# Mutating a nanobody against bacterial peptide deformylase

The surface this nanobody covered on bacterial peptide deformylase combined an exposed strand, one face of a helix, neighbouring loops and the C-terminal tail. All structures and binding outcomes here were computed, not measured.

Target: MAALKIVELGEPVLRQQCRKVTVINKKIKKLLDGMRETMYRSNGVGLAAPQVGVSKRIVVVDVGKGVWELINPEIVFQEGEEMGVEGCLSIPGVAGEVNRAARVRVRALDRQGRQQVITAEGLGARALQHEIDHLDGILFIDRAVKIGRQES

Starting nanobody: QVQLVESGGGLVQAGGSLRLACIASGRTSSIYVVAWFRQAPGKEREFVAAIRWSSGRTYYGESVKGRFTISRDNAKNTVYLQMNRLKPEDTAVYFCAATAGFNRPSTPSSFYQFWGQGTQVTVSS

Modelled complex:
Amino acid sequence: MAALKIVELGEPVLRQQCRKVTVINKKIKKLLDGMRETMYRSNGVGLAAPQVGVSKRIVVVDVGKGVWELINPEIVFQEGEEMGVEGCLSIPGVAGEVNRAARVRVRALDRQGRQQVITAEGLGARALQHEIDHLDGILFIDRAVKIGRQES
Amino acid sequence: QVQLVESGGGLVQAGGSLRLACIASGRTSSIYVVAWFRQAPGKEREFVAAIRWSSGRTYYGESVKGRFTISRDNAKNTVYLQMNRLKPEDTAVYFCAATAGFNRPSTPSSFYQFWGQGTQVTVSS
């Protein structure tokens, strides 16, 4: 699958409430494939569908232990807090310090429409919260307590 | 809630090699990037190398590219810096640093939240 174009801050889709997926068809599965490819080519740890111009509740996350493909994800439990540094493929050159729950449990569908429950902590918990925020039009800069430019 | 401990510093002749280790403890599941910085007397802290904890992708400062290699052993929560073809100008205190969260590895030290105590590397002529 070809990589998808990543939209950047200023595009309206990044600020929309994404719609739930009601049918998991070939288009949704192809979107998942494209999102995974785009995430990996961009050296990201996660990607949300609005970041590729699609206003649907779909995220992918891989913090180094294999990919999570999450359709209609919902955080059903969260615990603790942890400060960490975040960046976003849609806001290049910017980093910020963001407080997140240290542990989360997320309920979602996989690409076959089966229910999955993911419990994550640390980087995984952070990535899931960051990507799920995108589905509600929330960017990390909205939550950051300190923002700075990041030079490569 | 991440603690970093460096080891492996010492005195070495120019042209020689040295291997530093950085052992991480605490909430290591939160670590995104581990980096080495160095500081010689009277100079600003300089970025040396960085590695993404999970993926193993590496980044190097221009002054060490081709001579130094950063690597990881996540089972031991350890990052190594193999320093080859050492020069007197490599003499410095070497610091291990880590950031929790995710962004591209960054050369400004201000983006790193956790720091070790430093280990001295001295390269004699």
């Amino acid at each position: 699958m070809a990589a998808l174009k990543i939209v950047e801050l200023g595009e309206p889709v990044l600020r929309q409430q994404c719609r739930k997926v009601t049918v998991i068809n070939k288009k949704i599965k192809k979107l998942l494939d494209g999102m995974r490819e785009t995430m990996y080519r961009s050296n990201g740890v996660g990607l949300a569908a609005p970041q590729v111009g699609v206003s649907k509740r779909i995220v992918v996350v891989d913090v180094g232990k294999g990919v999570w493909e999450l359709i209609n994800p919902e955080i059903v439990f969260q615990e603790g807090e942890e400060m960490g540094v975040e960046g976003c493929l849609s806001i290049p050159g910017v980093a910020g310090e963001v407080n997140r729950a240290a542990r989360v449990r997320v309920r979602a569908l996989d690409r076959q429409g089966r229910q999955q429950v993911i419990t994550a902590e640390g980087l995984g918990a952070r990535a899931l919260q960051h990507e799920i925020d995108h589905l509600d039009g929330i960017l990390f800069i909205d939550r950051a307590v300190k923002i700075g430019r990041q030079e490569s | 809630q991440v603690q970093l401990v460096e080891s492996g510093g010492g005195l070495v002749q120019a042209g020689g090699s040295l291997r530093l280790a950085c052992i991480a403890s605490g909430r290591t599941s939160s670590i995104y990037v581990v980096a080495w910085f160095r500081q010689a007397p009277g100079k600003e802290r300089e970025f040396v190398a960085a590695i993404r904890w999970s993926s193993g992708r590496t980044y190097y400062g221009e002054s060490v590219k081709g001579r130094f290699t950063i690597s990881r052993d996540n089972a031991k929560n350890t990052v190594y810096l193999q320093m080859n073809r050492l020069k007197p100008e490599d003499t410095a205190v070497y610091f291990c640093a880590a950031t929790a969260g995710f962004n591209r590895p960054s050369t400004p030290s201000s983006f790193y939240q956790f720091w070790g105590q430093g280990t001295q590397v001295t390269v004699s002529s």

Numbering is sequential along each chain, with no antibody scheme. Mutations always refer to the binder.

In the starting model, binder F102 in CDR3 sat among target V45, E86, L123, R126, A127 and H130, while its backbone hydrogen-bonded to V85 and G87. CDR1 met target E82 and L123, and CDR2 reached N43 and V63.

## Step 1: G101F and N103I

In CDR3, G101 grazed target V85, L123 and R126, and N103 rested against Q150. Scoring placed the pair's predicted binding below that of the current lead, the starting nanobody. No reliable pose emerged. Crowding beside binder F102 was plausible, though either mutation could have been responsible.

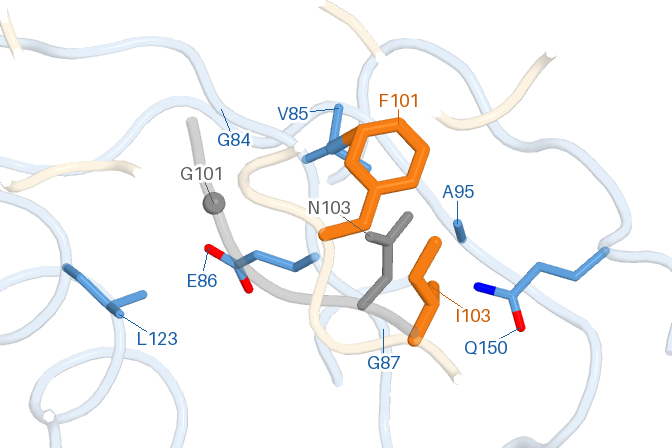
G101F and N103I near target V85, L123 and Q150, with old side chains gray, new ones orange and target residues blue. Throughout, dashed lines are the polar contacts of just the one model drawn; the discussion ignores those that don't recur across predictions.

## Step 2: G101D and P105Q

G101 lay near the target's strand and helix, while P105, also in CDR3, had no steady contact. This variant, set against the current lead, was a weaker predicted binder. Its placement was uncertain, and losing either glycine's flexibility or proline's rigidity may have reshaped the loop.

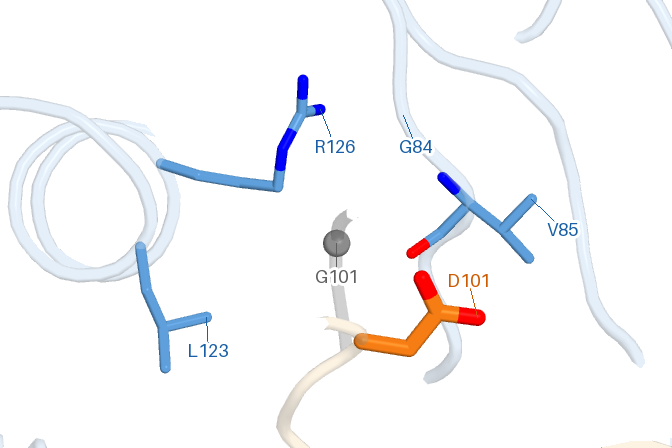
G101D near target V85, L123 and R126.

## Step 3: S29D

S29 in CDR1 shared a backbone hydrogen bond with target L123. By the model's reckoning, S29D bound more weakly than the current lead. It could not be placed reliably. Aspartate may have been a poor neighbour for the acidic target E121.

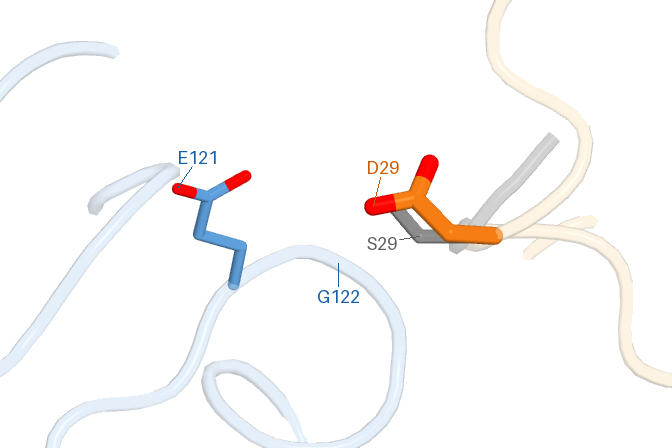
S29D near target E121 and G122.

## Step 4: S29L and G101R

Both original residues were small and close to target L123. Predicted binding fell below the current lead's, again without a dependable pose. Every replacement tried at either position was larger, suggesting limited room, although G101 was never mutated alone.

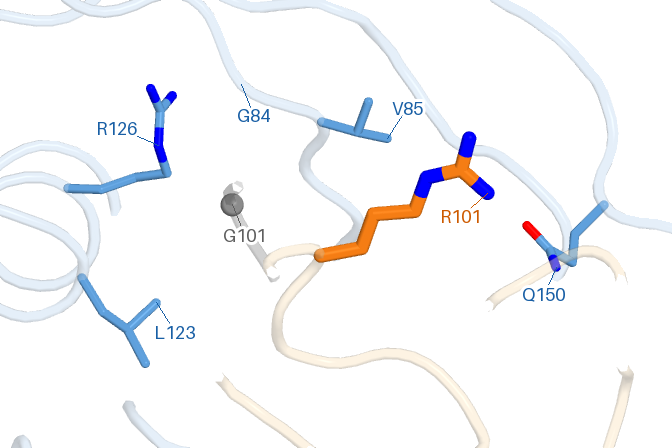
G101R near target V85, L123 and R126.

## Step 5: F111W

F111 in CDR3 lay against target A95 and Q150. The variant was a stronger predicted binder and became the current lead. Tryptophan kept A95 and traded Q150 for V85 and G148. Its broader ring probably covered more of this patch of small, nonpolar residues.

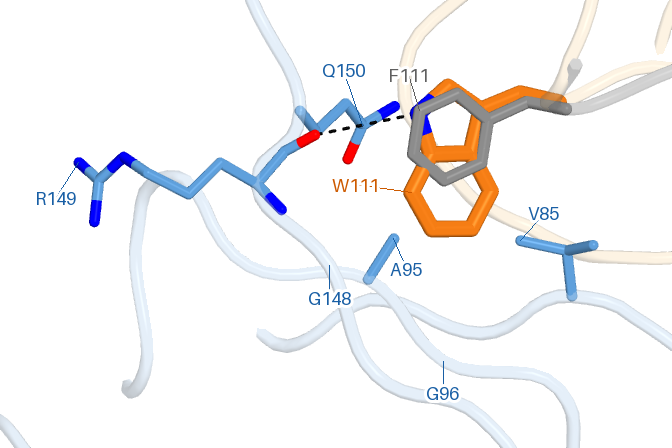
F111W among target V85, A95, G148 and Q150.

## Step 6: R57N and T99L

R57 in CDR2 brushed target N43, and T99 in CDR3 brushed V85. The model expected tighter binding than with the current lead, so both were carried forward. Their own contacts stayed marginal, but binder N103 switched from packing against target Q150 to hydrogen-bonding with it. The benefit may have been indirect, and neither mutation could be credited alone.

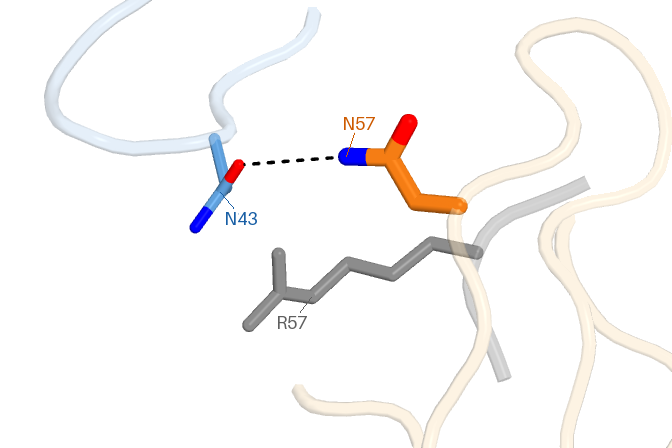
R57N near target N43.

## Step 7: I31W

I31 in CDR1 only skimmed target L123. Predicted binding came out about level with the current lead, which stayed. Tryptophan made equally little contact, so its bulk apparently went unused. Elsewhere, binder S54 lost its hydrogen bond to target V63, and binder Q113 its packing against V85.

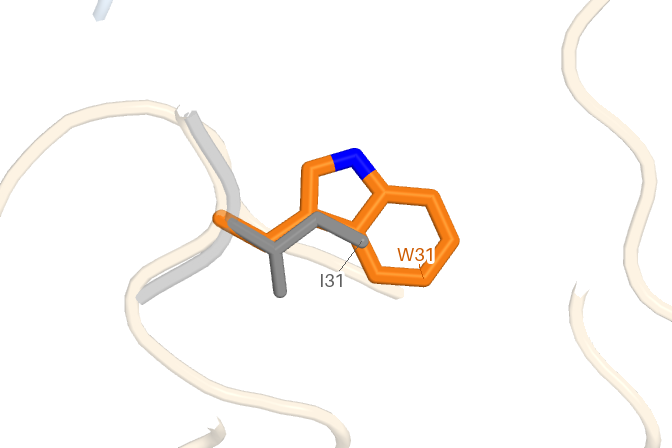
I31W, with no target residue close enough to draw.

## Step 8: N57S, L99G and N103K

N57 and L99 grazed target N43 and V85 respectively, while N103 packed against V85 and hydrogen-bonded to Q150. Set against the current lead, this was a far weaker predicted binder. No trustworthy pose was found. Lysine may have disrupted the Q150 bond, or glycine loosened CDR3.

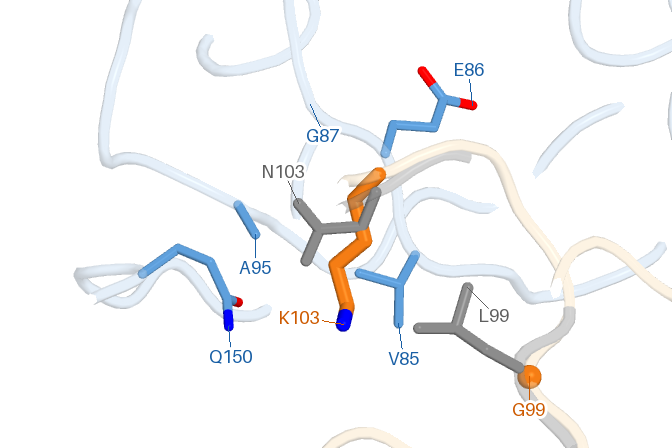
N103K and L99G near target V85, A95 and Q150.

## Step 9: R104P and Q113N

In CDR3, R104 lay against target Q150 and S152, with a backbone hydrogen bond to Q150, and Q113 rested on V85. The model judged the pair weaker in binding than the current lead. Proline kept only the Q150 packing, and the shorter asparagine apparently fell short of V85. Binder S54 also lost its bond to target V63.

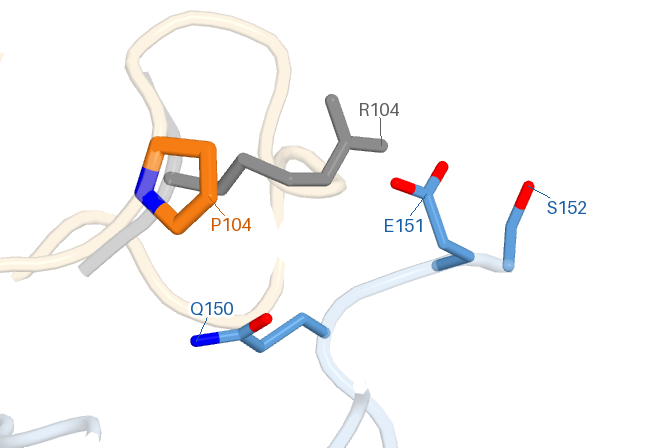
R104P beside target Q150, E151 and S152.

## Step 10: S54G, S55N and A100T

In CDR2, S54 hydrogen-bonded to the backbone of target V63 and packed against G64, while S55 had no steady contact. A100 in CDR3 paired backbones with target V85. Scoring put predicted binding above the current lead, and all three were kept. T100 preserved the pairing, while G54 and N55 merely brushed the target. These contacts did not explain the gain, though threonine's preference for strand geometry may have helped.

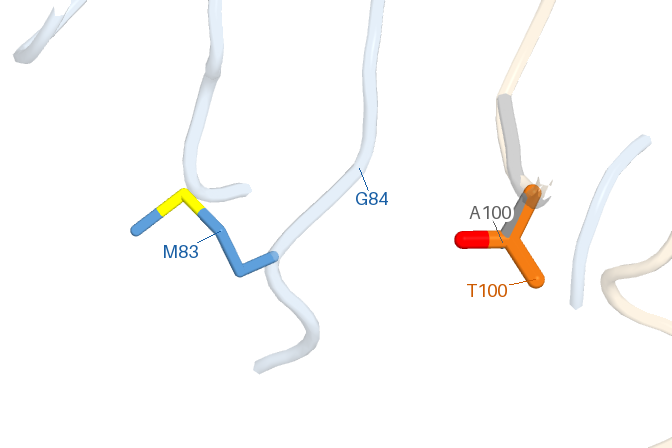
A100T near target M83 and G84.

## Step 11: R104P

R104 now only skimmed target Q150, E151 and S152. The variant was a weaker predicted binder than the current lead, even though proline packed against Q150 and binder N57 gained a hydrogen bond to target N43. Proline's restricted backbone, or the loss of positive charge near target E151, may have outweighed those contacts.

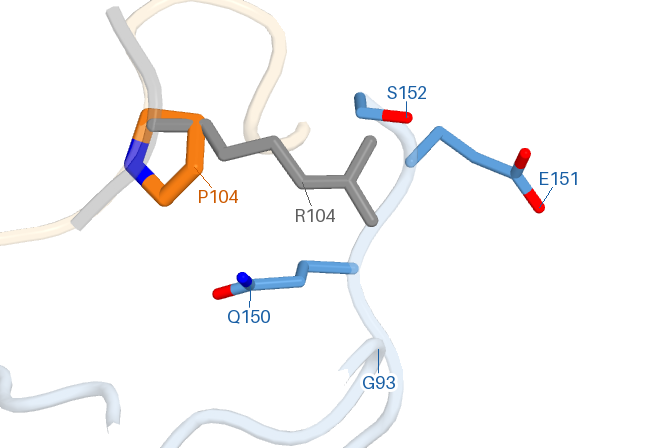
R104P beside target Q150, E151 and S152.

## Step 12: S109E

S109 in CDR3 had no steady target contact. By the model's reckoning, S109E bound about as well as the current lead, and it was not kept. Glutamate found no partner either, suggesting that its charge stayed in solvent.

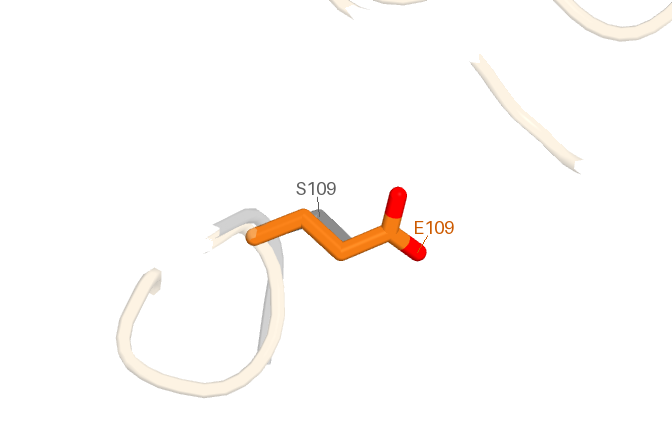
S109E, with no target residue within drawing range.

## Step 13: V33A

V33 in CDR1 made no lasting target contact. Predicted binding was roughly level with the current lead, which remained. Alanine also stayed clear. Binder N57 and T107 gained hydrogen bonds to target N43 and the Q150 backbone respectively, while binder F102 lost its packing against L123, changes that may have cancelled out.

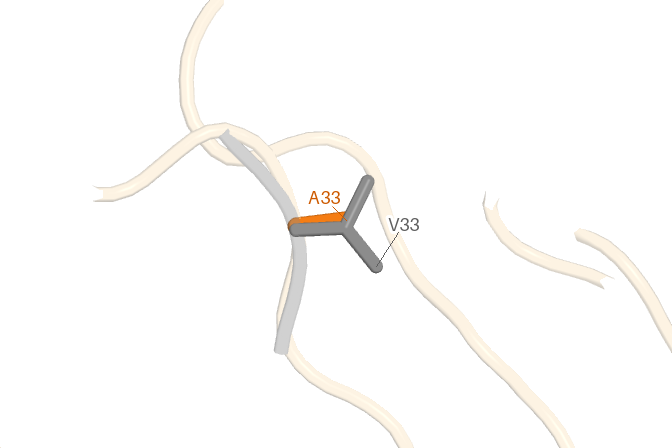
V33A, with no target residue near enough to show.

## Step 14: P105K, T107S and Q113N

Within CDR3, P105 had no steady partner, T107 hydrogen-bonded to target Q150, and Q113 rested on V85. This was a much weaker predicted binder than the current lead, and its pose was unreliable. Serine retained a hydroxyl, but losing threonine's methyl along with the proline may have loosened the loop.

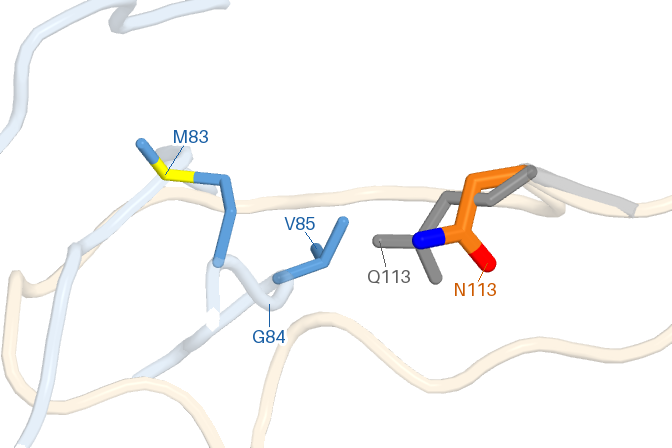
Q113N near target M83, G84 and V85, with the variant laid onto the earlier design's pose.

## Step 15: P105K, S110Q and Q113N

Of these CDR3 residues, only Q113 had a steady contact, with target V85. The model expected far weaker binding than with the current lead and could not settle on a pose. Two of the positions lay off the interface, so altered loop shape was one possible cause.

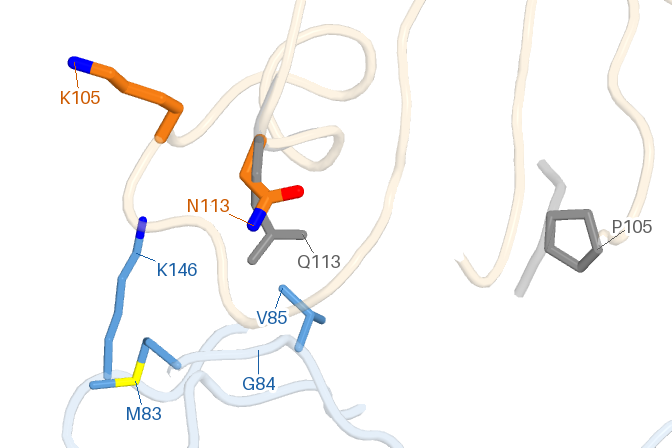
Q113N and P105K with target M83, G84, V85 and K146, the variant laid onto the earlier design's pose.

## Step 16: R27K, Y59F and R104K

R27 in CDR1 formed a salt bridge with target E82, Y59 in CDR2 grazed N43, and R104 skimmed the tail. Predicted binding dropped below the current lead's. K27 only brushed E82, F59 lost touch, and K104 grazed just Q150. The lost salt bridge was the likeliest cause, since lysine lacks arginine's reach and paired hydrogen bonds.

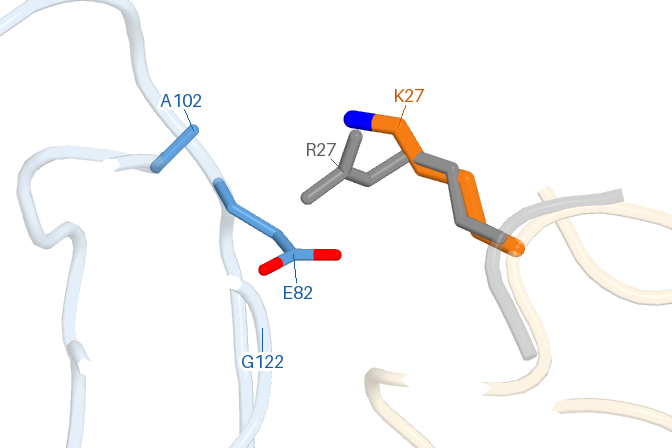
R27K near target E82 and G122.

## Step 17: P105K and Q113N

P105 stood clear of the target, while Q113 leaned on target V85. Against the current lead, the pair was a weaker predicted binder. K105 packed against Q150, binder N55 hydrogen-bonded to target N43, and binder R104 reached target L89, but N113 only skimmed M83, G84 and V85. Looser coverage of that strand may have outweighed the additions. The larger losses in steps 14 and 15 suggested that T107S and S110Q each added harm in this background.

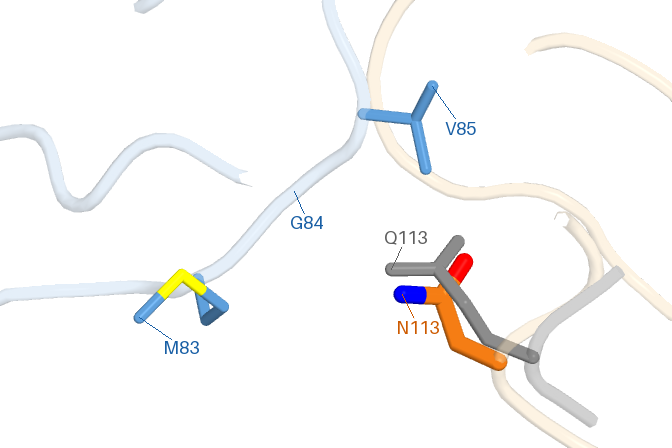
Q113N near target M83, G84 and V85.

## Step 18: I31K and Y32S

In CDR1, I31 brushed target L123, and Y32 lay against V45 and L123. The model rated binding far weaker than the current lead's and gave no reliable pose. Position 31 had tolerated tryptophan, so removing the ring from those hydrophobic residues was the stronger suspect, though lysine's charge could have contributed.

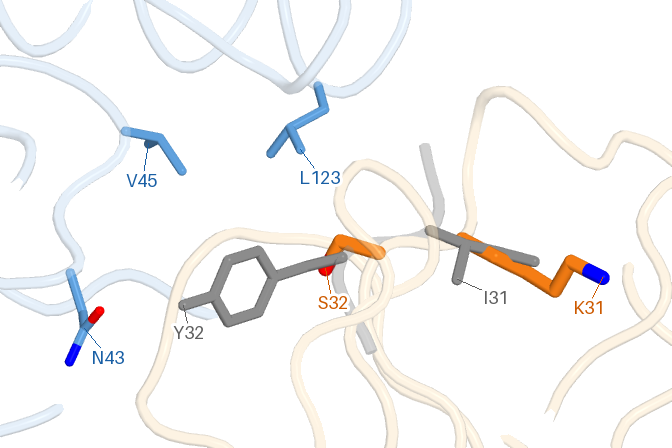
Y32S and I31K near target N43, V45 and L123.

## What this target wants from a binder

The best design came from step 10 and carried S54G, S55N, R57N, T99L, A100T and F111W. Its predicted binding was far better than the starting nanobody's, with moderate confidence in the interface.

Final nanobody: QVQLVESGGGLVQAGGSLRLACIASGRTSSIYVVAWFRQAPGKEREFVAAIRWGNGNTYYGESVKGRFTISRDNAKNTVYLQMNRLKPEDTAVYFCAALTGFNRPSTPSSWYQFWGQGTQVTVSS

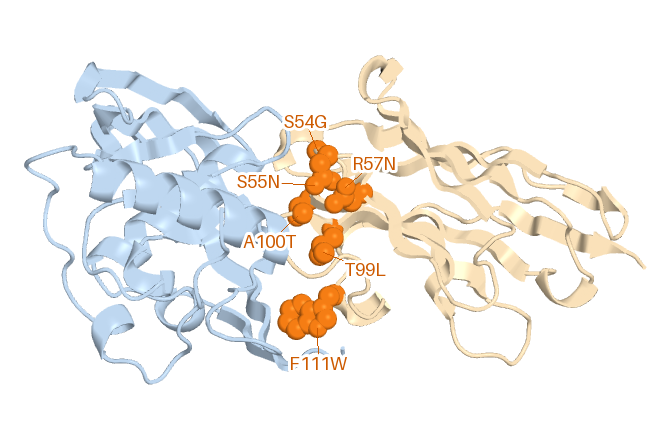
The final complex, with the target pale blue, the binder pale orange and the mutated side chains as orange spheres.

The predictions favored a CDR3 that paired backbones with target V85 and G87 and seated an aromatic ring against the helix. Binder F102 supplied that ring, though it was never varied. Target V85 was covered by binder L99, N103, W111 and Q113, with tryptophan at 111 the only gain isolated to one mutation.

Around that core, the models favored an aromatic at binder 32 over target V45 and L123, arginine at 27 and serine at 30 facing target E82, and polar side chains at 103 and 107 bonding to target Q150. Binder R52, also untested, held the backbone of target N43.

The predictions argued against aspartate at binder 29 and proline at 104. Enlarging G101, replacing P105 and shortening Q113 also looked unfavorable, though these were only tried alongside other mutations. Lone mutations at 31, 33 and 109 made little predicted difference.